Designing a minibinder for an IS4 family transposase

The target is an IS4 family transposase protein from Escherichia coli: MELKKLMEHISIIPDYRQVWKVEHKLSDILLLTICAVISGAEDWEDIEDFGETHLDFLKQYGDFENGIPVHDTIARVVSCISPAKFHECFINWMRG

The starting binder is: SKELKEMLEKVKKIDPDDIKALAEAVSFLLNRYKSTESKEDLKILKEITEILKEKLEKKKFKNKFQELIYYSLLDAFLIYAEEKINN

Co-folded model of the target and the binder:
Amino acid sequence: MELKKLMEHISIIPDYRQVWKVEHKLSDILLLTICAVISGAEDWEDIEDFGETHLDFLKQYGDFENGIPVHDTIARVVSCISPAKFHECFINWMRG
Amino acid sequence: SKELKEMLEKVKKIDPDDIKALAEAVSFLLNRYKSTESKEDLKILKEITEILKEKLEKKKFKNKFQELIYYSLLDAFLIYAEEKINN
């Protein structure tokens, strides 16, 4: 329940990419990254490895029919989001 | 709560470079904050959060997004605790 609510807030962050060209949505990449980091992941390879070992869990909350994105894709995509907007999503989630 | 007081003492001893211990403590907070209604327990949770934030300030993050996630969570926890304790 709490993770689903957090992802609703995170999903407001715009995805700059063309949707027809991507294998993974921004919200799914953020879901993966957040879950991995709070489980102790430090680098992008750790995040990819977390996705591979927790795929069944992640599929409960996101679309991973194409598997887990490679770490370079994760790093590239998340580096383009606004830190301020990301931070605001967490504050709103705790209030909501 | 005895469990919260035990976690409070545990976080005081966490090495800032021990990411596994830090992540475990943050996950504990994530699971307990919105299910905790007692102001006494929220004050303990707030103190745990403040200590973790202090530990994270001393950590040298390799990944700026990792840093953003931890600070976003801890800031949100503190704002929530202050609002619930004071009103």

All structures and binding changes here come from computation, not measurement.

Problem: Characterise the binding outcome of binder substitution L68->N relative to the parent, meaning the best design so far.

Solution: Predicted binding improves, so N68 is kept. In the binder's fourth helix, leucine touches target P83 and F86, while asparagine touches only P83. Nearby, binder N63 gains a hydrogen bond to the backbone of target E42, so the benefit may be indirect.

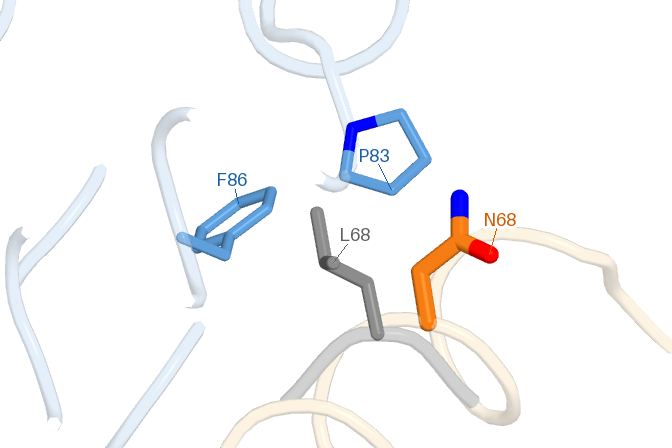
L68->N beside target P83 and F86, with the old side chain gray, the new one orange and target residues blue. These views use one predicted model apiece and draw its polar contacts as dashes; some don't hold up in repeat predictions, and the text doesn't count them.

Problem: Do K34->I, A76->V and I79->M leave binding better or worse?

Solution: Far worse, by prediction. In the second helix, I34 gives up lysine's salt bridge to target E2 and hydrogen bond to the W93 backbone, a plausible cost. V76 adds target M94 and M79 still meets I91, but these do not rescue the combination.

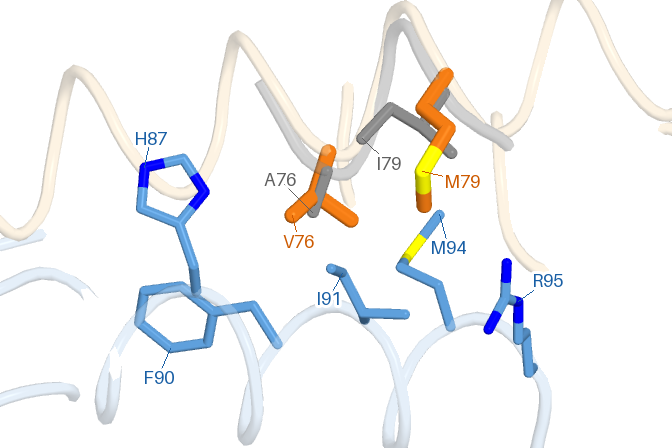
A76->V and I79->M near target F90, I91 and M94.

Problem: Rate Q66->M: helps, hurts, or neutral?

Solution: Neutral in the model, so the parent stays. Methionine trades glutamine's hydrogen bond to the target A41 backbone for wider contact, reaching V37, D43, W44 and I47. The added packing may simply offset the lost bond.

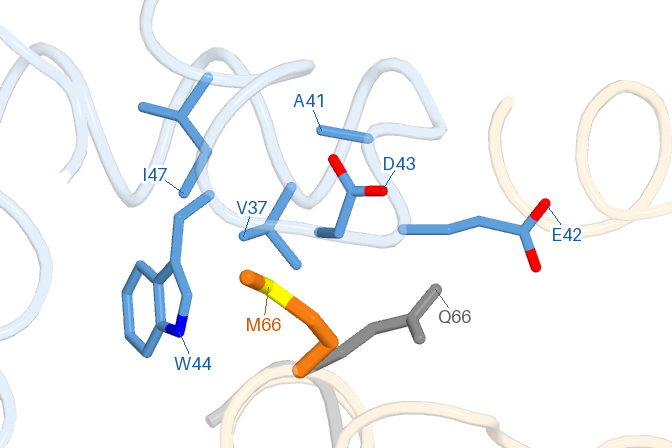
Q66->M among target V37, A41, E42 and W44.

Problem: Do S27->E, N68->L and F77->L make a better binder?

Solution: No, predicted binding is about the same. E27 loses serine's hydrogen bond to the target I38 backbone, L68 regains target F86, and L77 still rests against target M94. Since leucine at 68 alone fares worse than asparagine, the other substitutions may compensate.

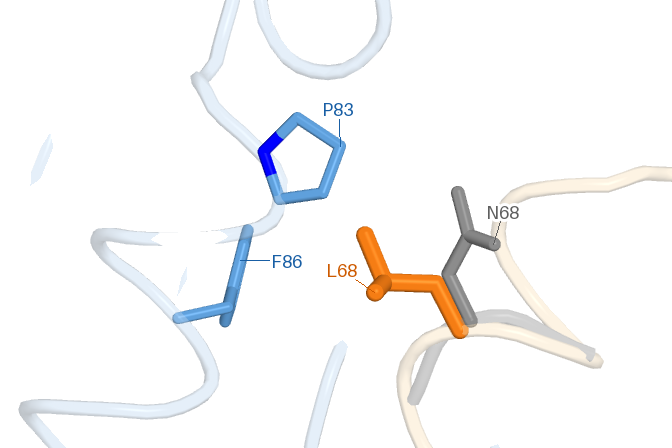
N68->L beside target P83 and F86.

Problem: Characterise the outcome of I69->M, S72->H and Y80->Q.

Solution: Predicted binding is greatly impaired. M69 keeps the same target partners, and Q80 adds a hydrogen bond to the target M94 backbone. H72 bonds to target H87 but loses serine's contact with F86 and bond to the P83 backbone. Histidine may be too bulky here, though it is not tested alone.

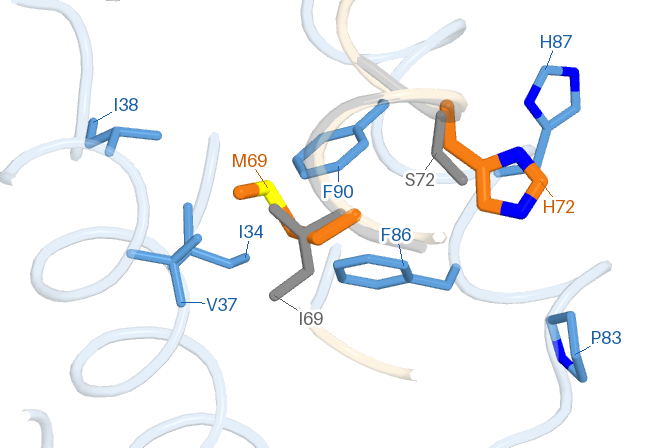
I69->M and S72->H near target F86, H87 and F90.

Problem: Is binding better or worse with L30->Y, F65->L and Y70->I?

Solution: The prediction is far worse. Y30 still meets target W93, while L65 lets go of target V37, D43 and I47 and picks up V78. Lacking a hydroxyl, I70 cannot keep tyrosine's hydrogen bond to the target V37 backbone. Binder S27 also loses its bond to target I38, so weaker anchoring along this stretch is a possible cause.

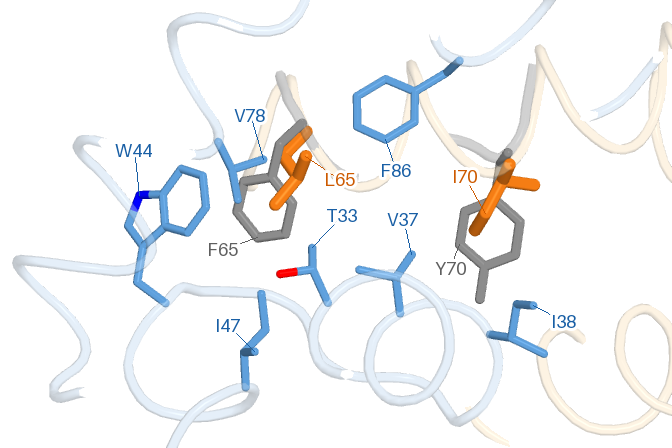
F65->L and Y70->I near target T33, V37 and W44.

Problem: Rate I69->V with L73->W: helps, hurts, or neutral?

Solution: It hurts badly, in the model. The shorter V69 no longer reaches target F90, while W73 spreads beyond F90 to target I34 and I38. A large ring may crowd this hydrophobic patch, or valine may underfill it.

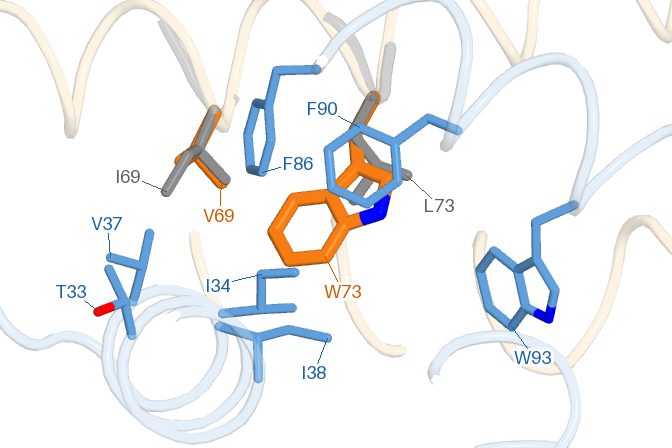
I69->V and L73->W near target I34, I38 and F90.

Problem: Do K62->N, Q66->R and A76->W make a better binder?

Solution: No, a far worse one is predicted, and the complex cannot be placed reliably. In the parent, Q66 bonds to the target A41 backbone and little A76 nestles against target F90 and I91. Tryptophan might not fit there, but that remains a guess.

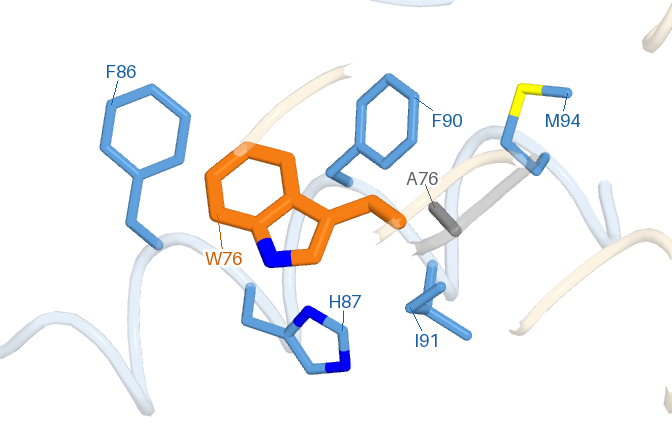
A76->W with target F90, I91 and M94.

Problem: Characterise the outcome of N63->E with Q66->I.

Solution: Computed binding improves, and both substitutions enter the parent. From the loop before the fourth helix, E63 lies against target D43 and W44 and hydrogen-bonds to W44, replacing asparagine's bond to the E42 backbone. I66 drops the bond to target A41 but covers V37, E42 and D43. The pair seems to suit this target loop, though neither earns separate credit.

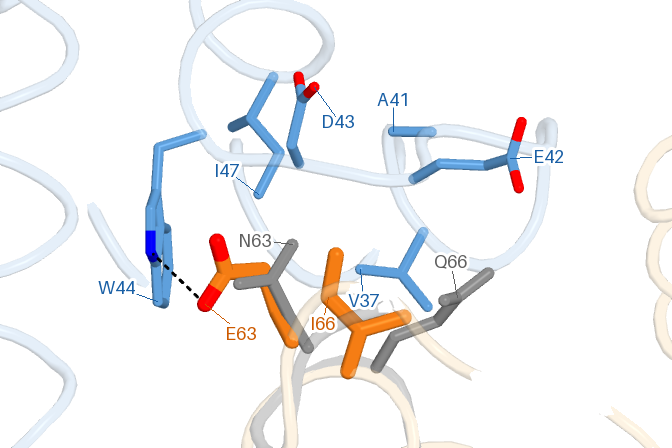
N63->E and Q66->I near target V37, E42, D43 and W44.

Problem: Do F65->V and L73->A leave binding better or worse?

Solution: Worse, as modelled. V65 keeps target W44 and F86 but loses T33 and V78, and A73 offers target F90 only a methyl group. Both remove hydrophobic surface without adding a polar bond, which may explain the decline.

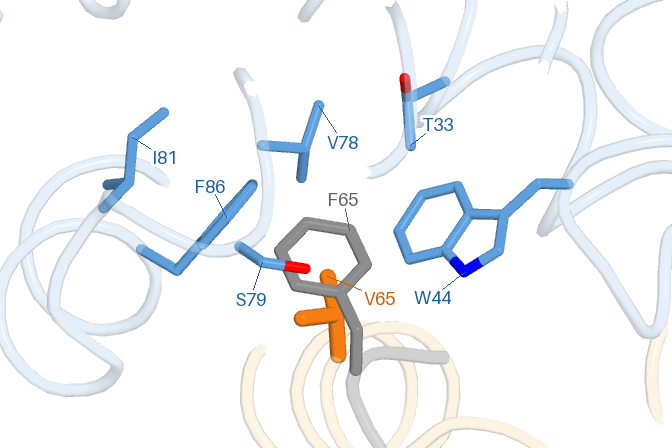
F65->V among target T33, W44, V78 and F86.

Problem: Rate E63->D, L73->F and E83->D: helps, hurts, or neutral?

Solution: The set is predicted to hurt. The shorter acids keep their links, D63 to target W44 and D83 to target R95, although D63 loses target D43. F73 reaches target I34 and I38, but binder I69 comes away from target F90. As with tryptophan, a ring at 73 may disturb neighbouring packing.

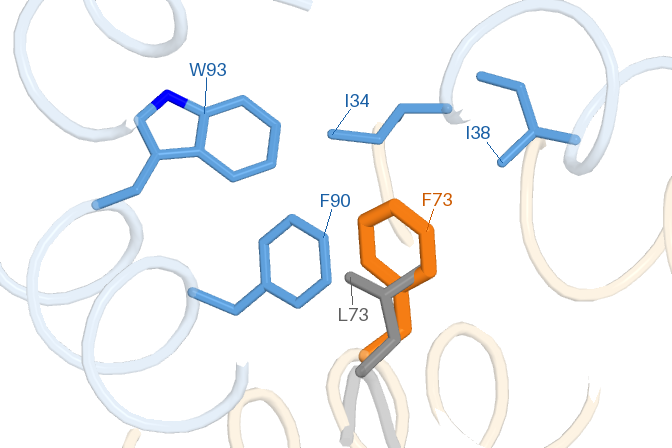
L73->F near target I34, I38 and F90.

Problem: Do L30->F and I66->V make a better binder?

Solution: No, the prediction is essentially unchanged. F30 extends beyond target W93 to L3, L6 and I38, while V66 keeps target V37 and E42 but loses D43. Wider contact brings no evident net gain.

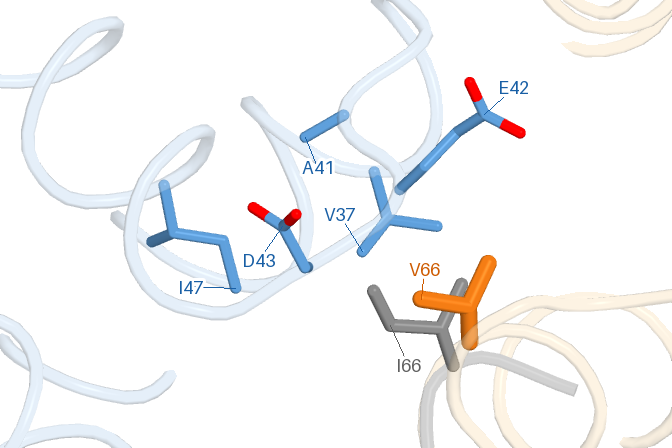
I66->V near target V37, E42 and D43.

Problem: Characterise the outcome of K34->N, K62->V and I79->Q.

Solution: Binding is predicted to be impaired. N34 only grazes the target, forfeiting lysine's salt bridge to E2 and bond to the W93 backbone. Position 62 remains marginal, and Q79 gains a hydrogen bond to target H87. The echo of K34->I suggests that lysine's reach and charge matter.

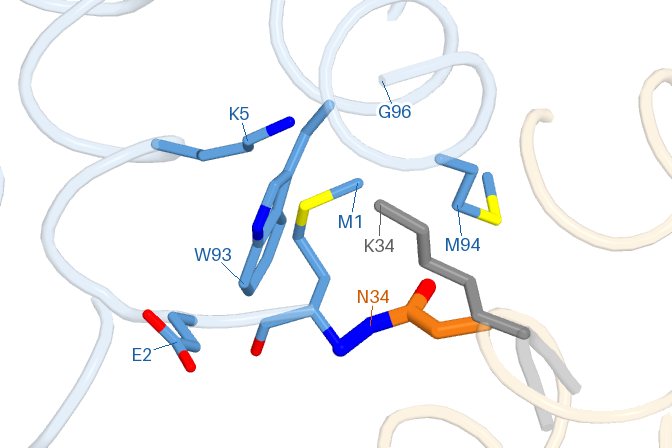
K34->N near target E2, W93 and M94.

Problem: Is binding better or worse with N68->R, Y70->L and I79->F?

Solution: Worse, according to the model. R68 still touches target P83, and F79 adds target R95 alongside I91. L70 loses the hydrogen bond to the target V37 backbone, and binder K59 loses its salt bridge to target E42. Those polar losses may outweigh the extra packing.

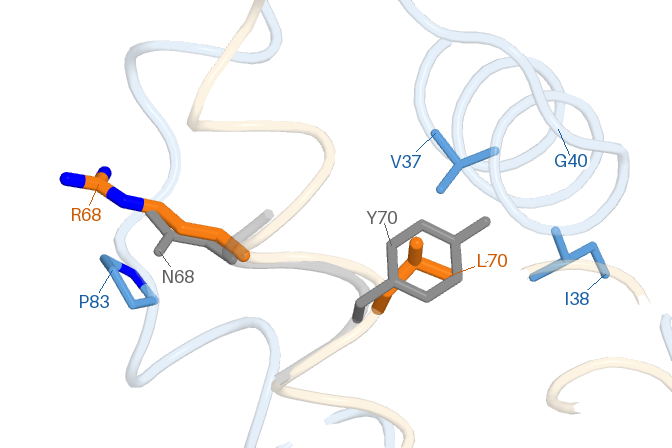
N68->R and Y70->L near target P83 and V37.

Problem: Rate I66->V with Y80->W: helps, hurts, or neutral?

Solution: Neutral, by prediction, so the parent stands. V66 again loses target D43, while W80 stays against target M94 and adds a hydrogen bond to its backbone. Both positions appear to tolerate a similar side chain.

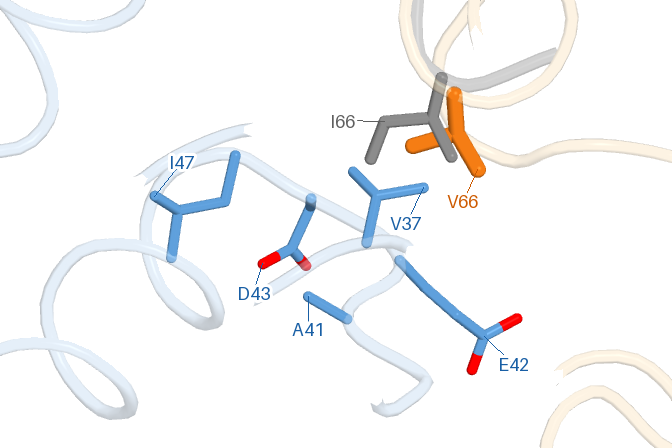
I66->V beside target V37, E42 and D43.

Problem: Do D17->G, F65->T and I79->E make a better binder?

Solution: Yes, by prediction, and all are carried forward. T65 gives up target T33 and F86 but keeps W44 and V78 and hydrogen-bonds to S79, which valine cannot do. E79 retains target I91, bonds to H87 and forms a salt bridge with R95 that neutral glutamine cannot supply. Loop position 17 has no lasting target contact before or after. The new polar links plausibly help, but their effects are not separated.

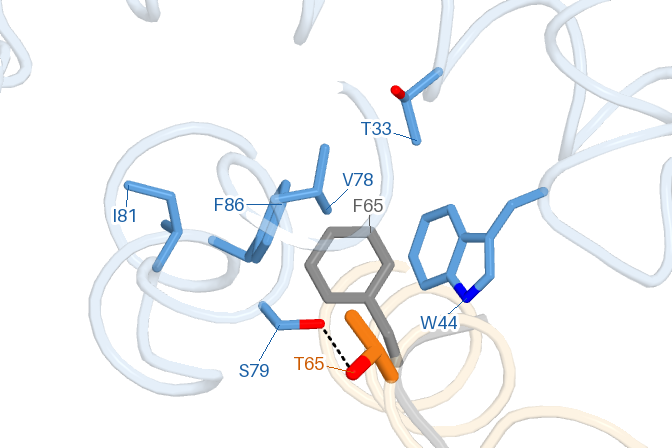
F65->T among target W44, V78 and S79.

Problem: Characterise the outcome of K20->N, I66->L and Y70->V.

Solution: Predicted binding is greatly impaired. N20 loses a faint touch on target S39, while L66 adds target I47. V70 lacks the hydrogen bond to the target V37 backbone, and binder S27 and T65 lose their bonds to target I38 and S79. Every replacement of Y70 accompanies a decline, which points to tyrosine without isolating it.

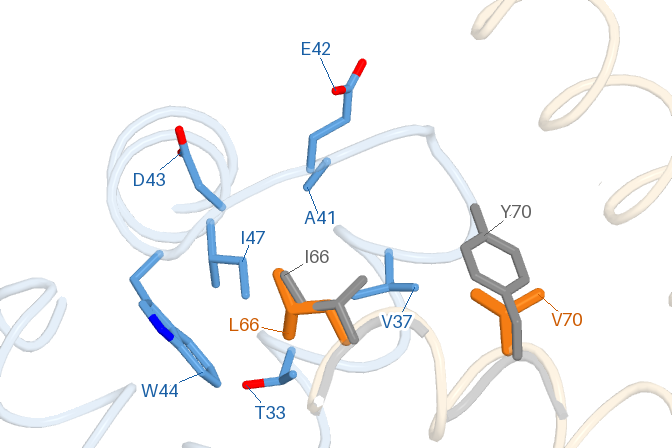
I66->L and Y70->V near target V37, W44 and I47.

Problem: Does I19->L leave binding better or worse?

Solution: Neither; predicted binding looks about equal, so I19 stays. Early in the second helix, both isomers lie against target G40 and E42. Binder K34 loses its salt bridge to target E2 without evident cost, so that bridge alone may not explain lysine's value.

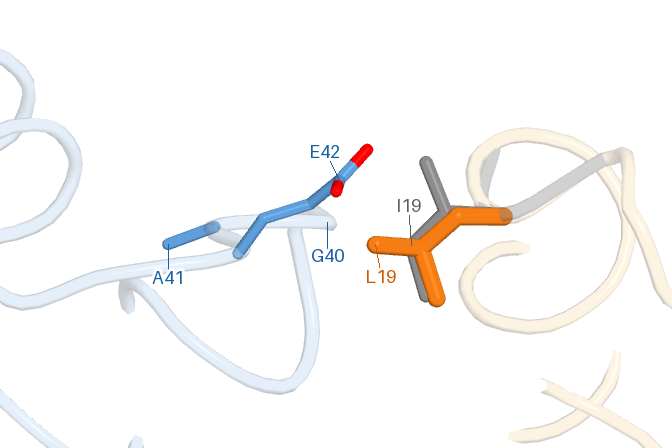
I19->L beside target G40 and E42.

The best design carries N63->E, Q66->I, L68->N, D17->G, F65->T and I79->E, and is predicted to bind far better than the start, with a confidently modelled interface: SKELKEMLEKVKKIDPGDIKALAEAVSFLLNRYKSTESKEDLKILKEITEILKEKLEKKKFKEKTIENIYYSLLDAFLEYAEEKINN

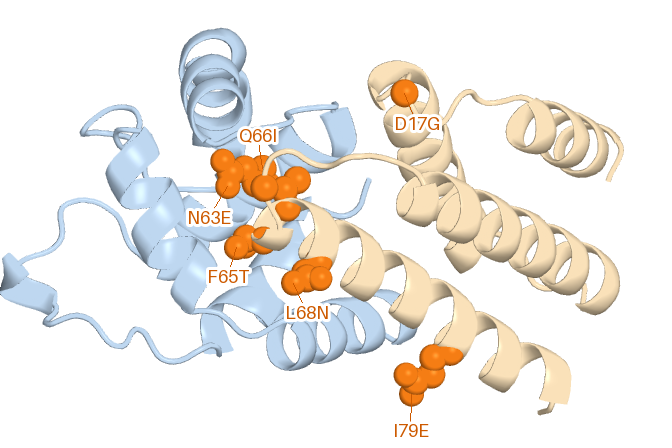
The final complex, with the target pale blue, the binder pale orange and changed side chains as orange spheres.

The predictions favor a binder whose fourth helix covers the target's hydrophobic F86, F90 and I91 with moderate or small side chains: I69, S72, L73 and A76. Around this core they favor polar groups with specific partners: binder E63 for target W44, T65 for S79, Y70 for the V37 backbone, K34 for E2 and the W93 backbone, and E79 and E83 for R95. Asparagine is preferred at binder position 68, isoleucine or valine suits 66, and 19, 30 and 80 allow some variation.

The predictions argue against enlarging binder positions 72, 73 or 76, shrinking 69 or 73, using a smaller, purely hydrophobic side chain at 65, and replacing K34 or Y70. These cautions come from combined substitutions, so each is an inference.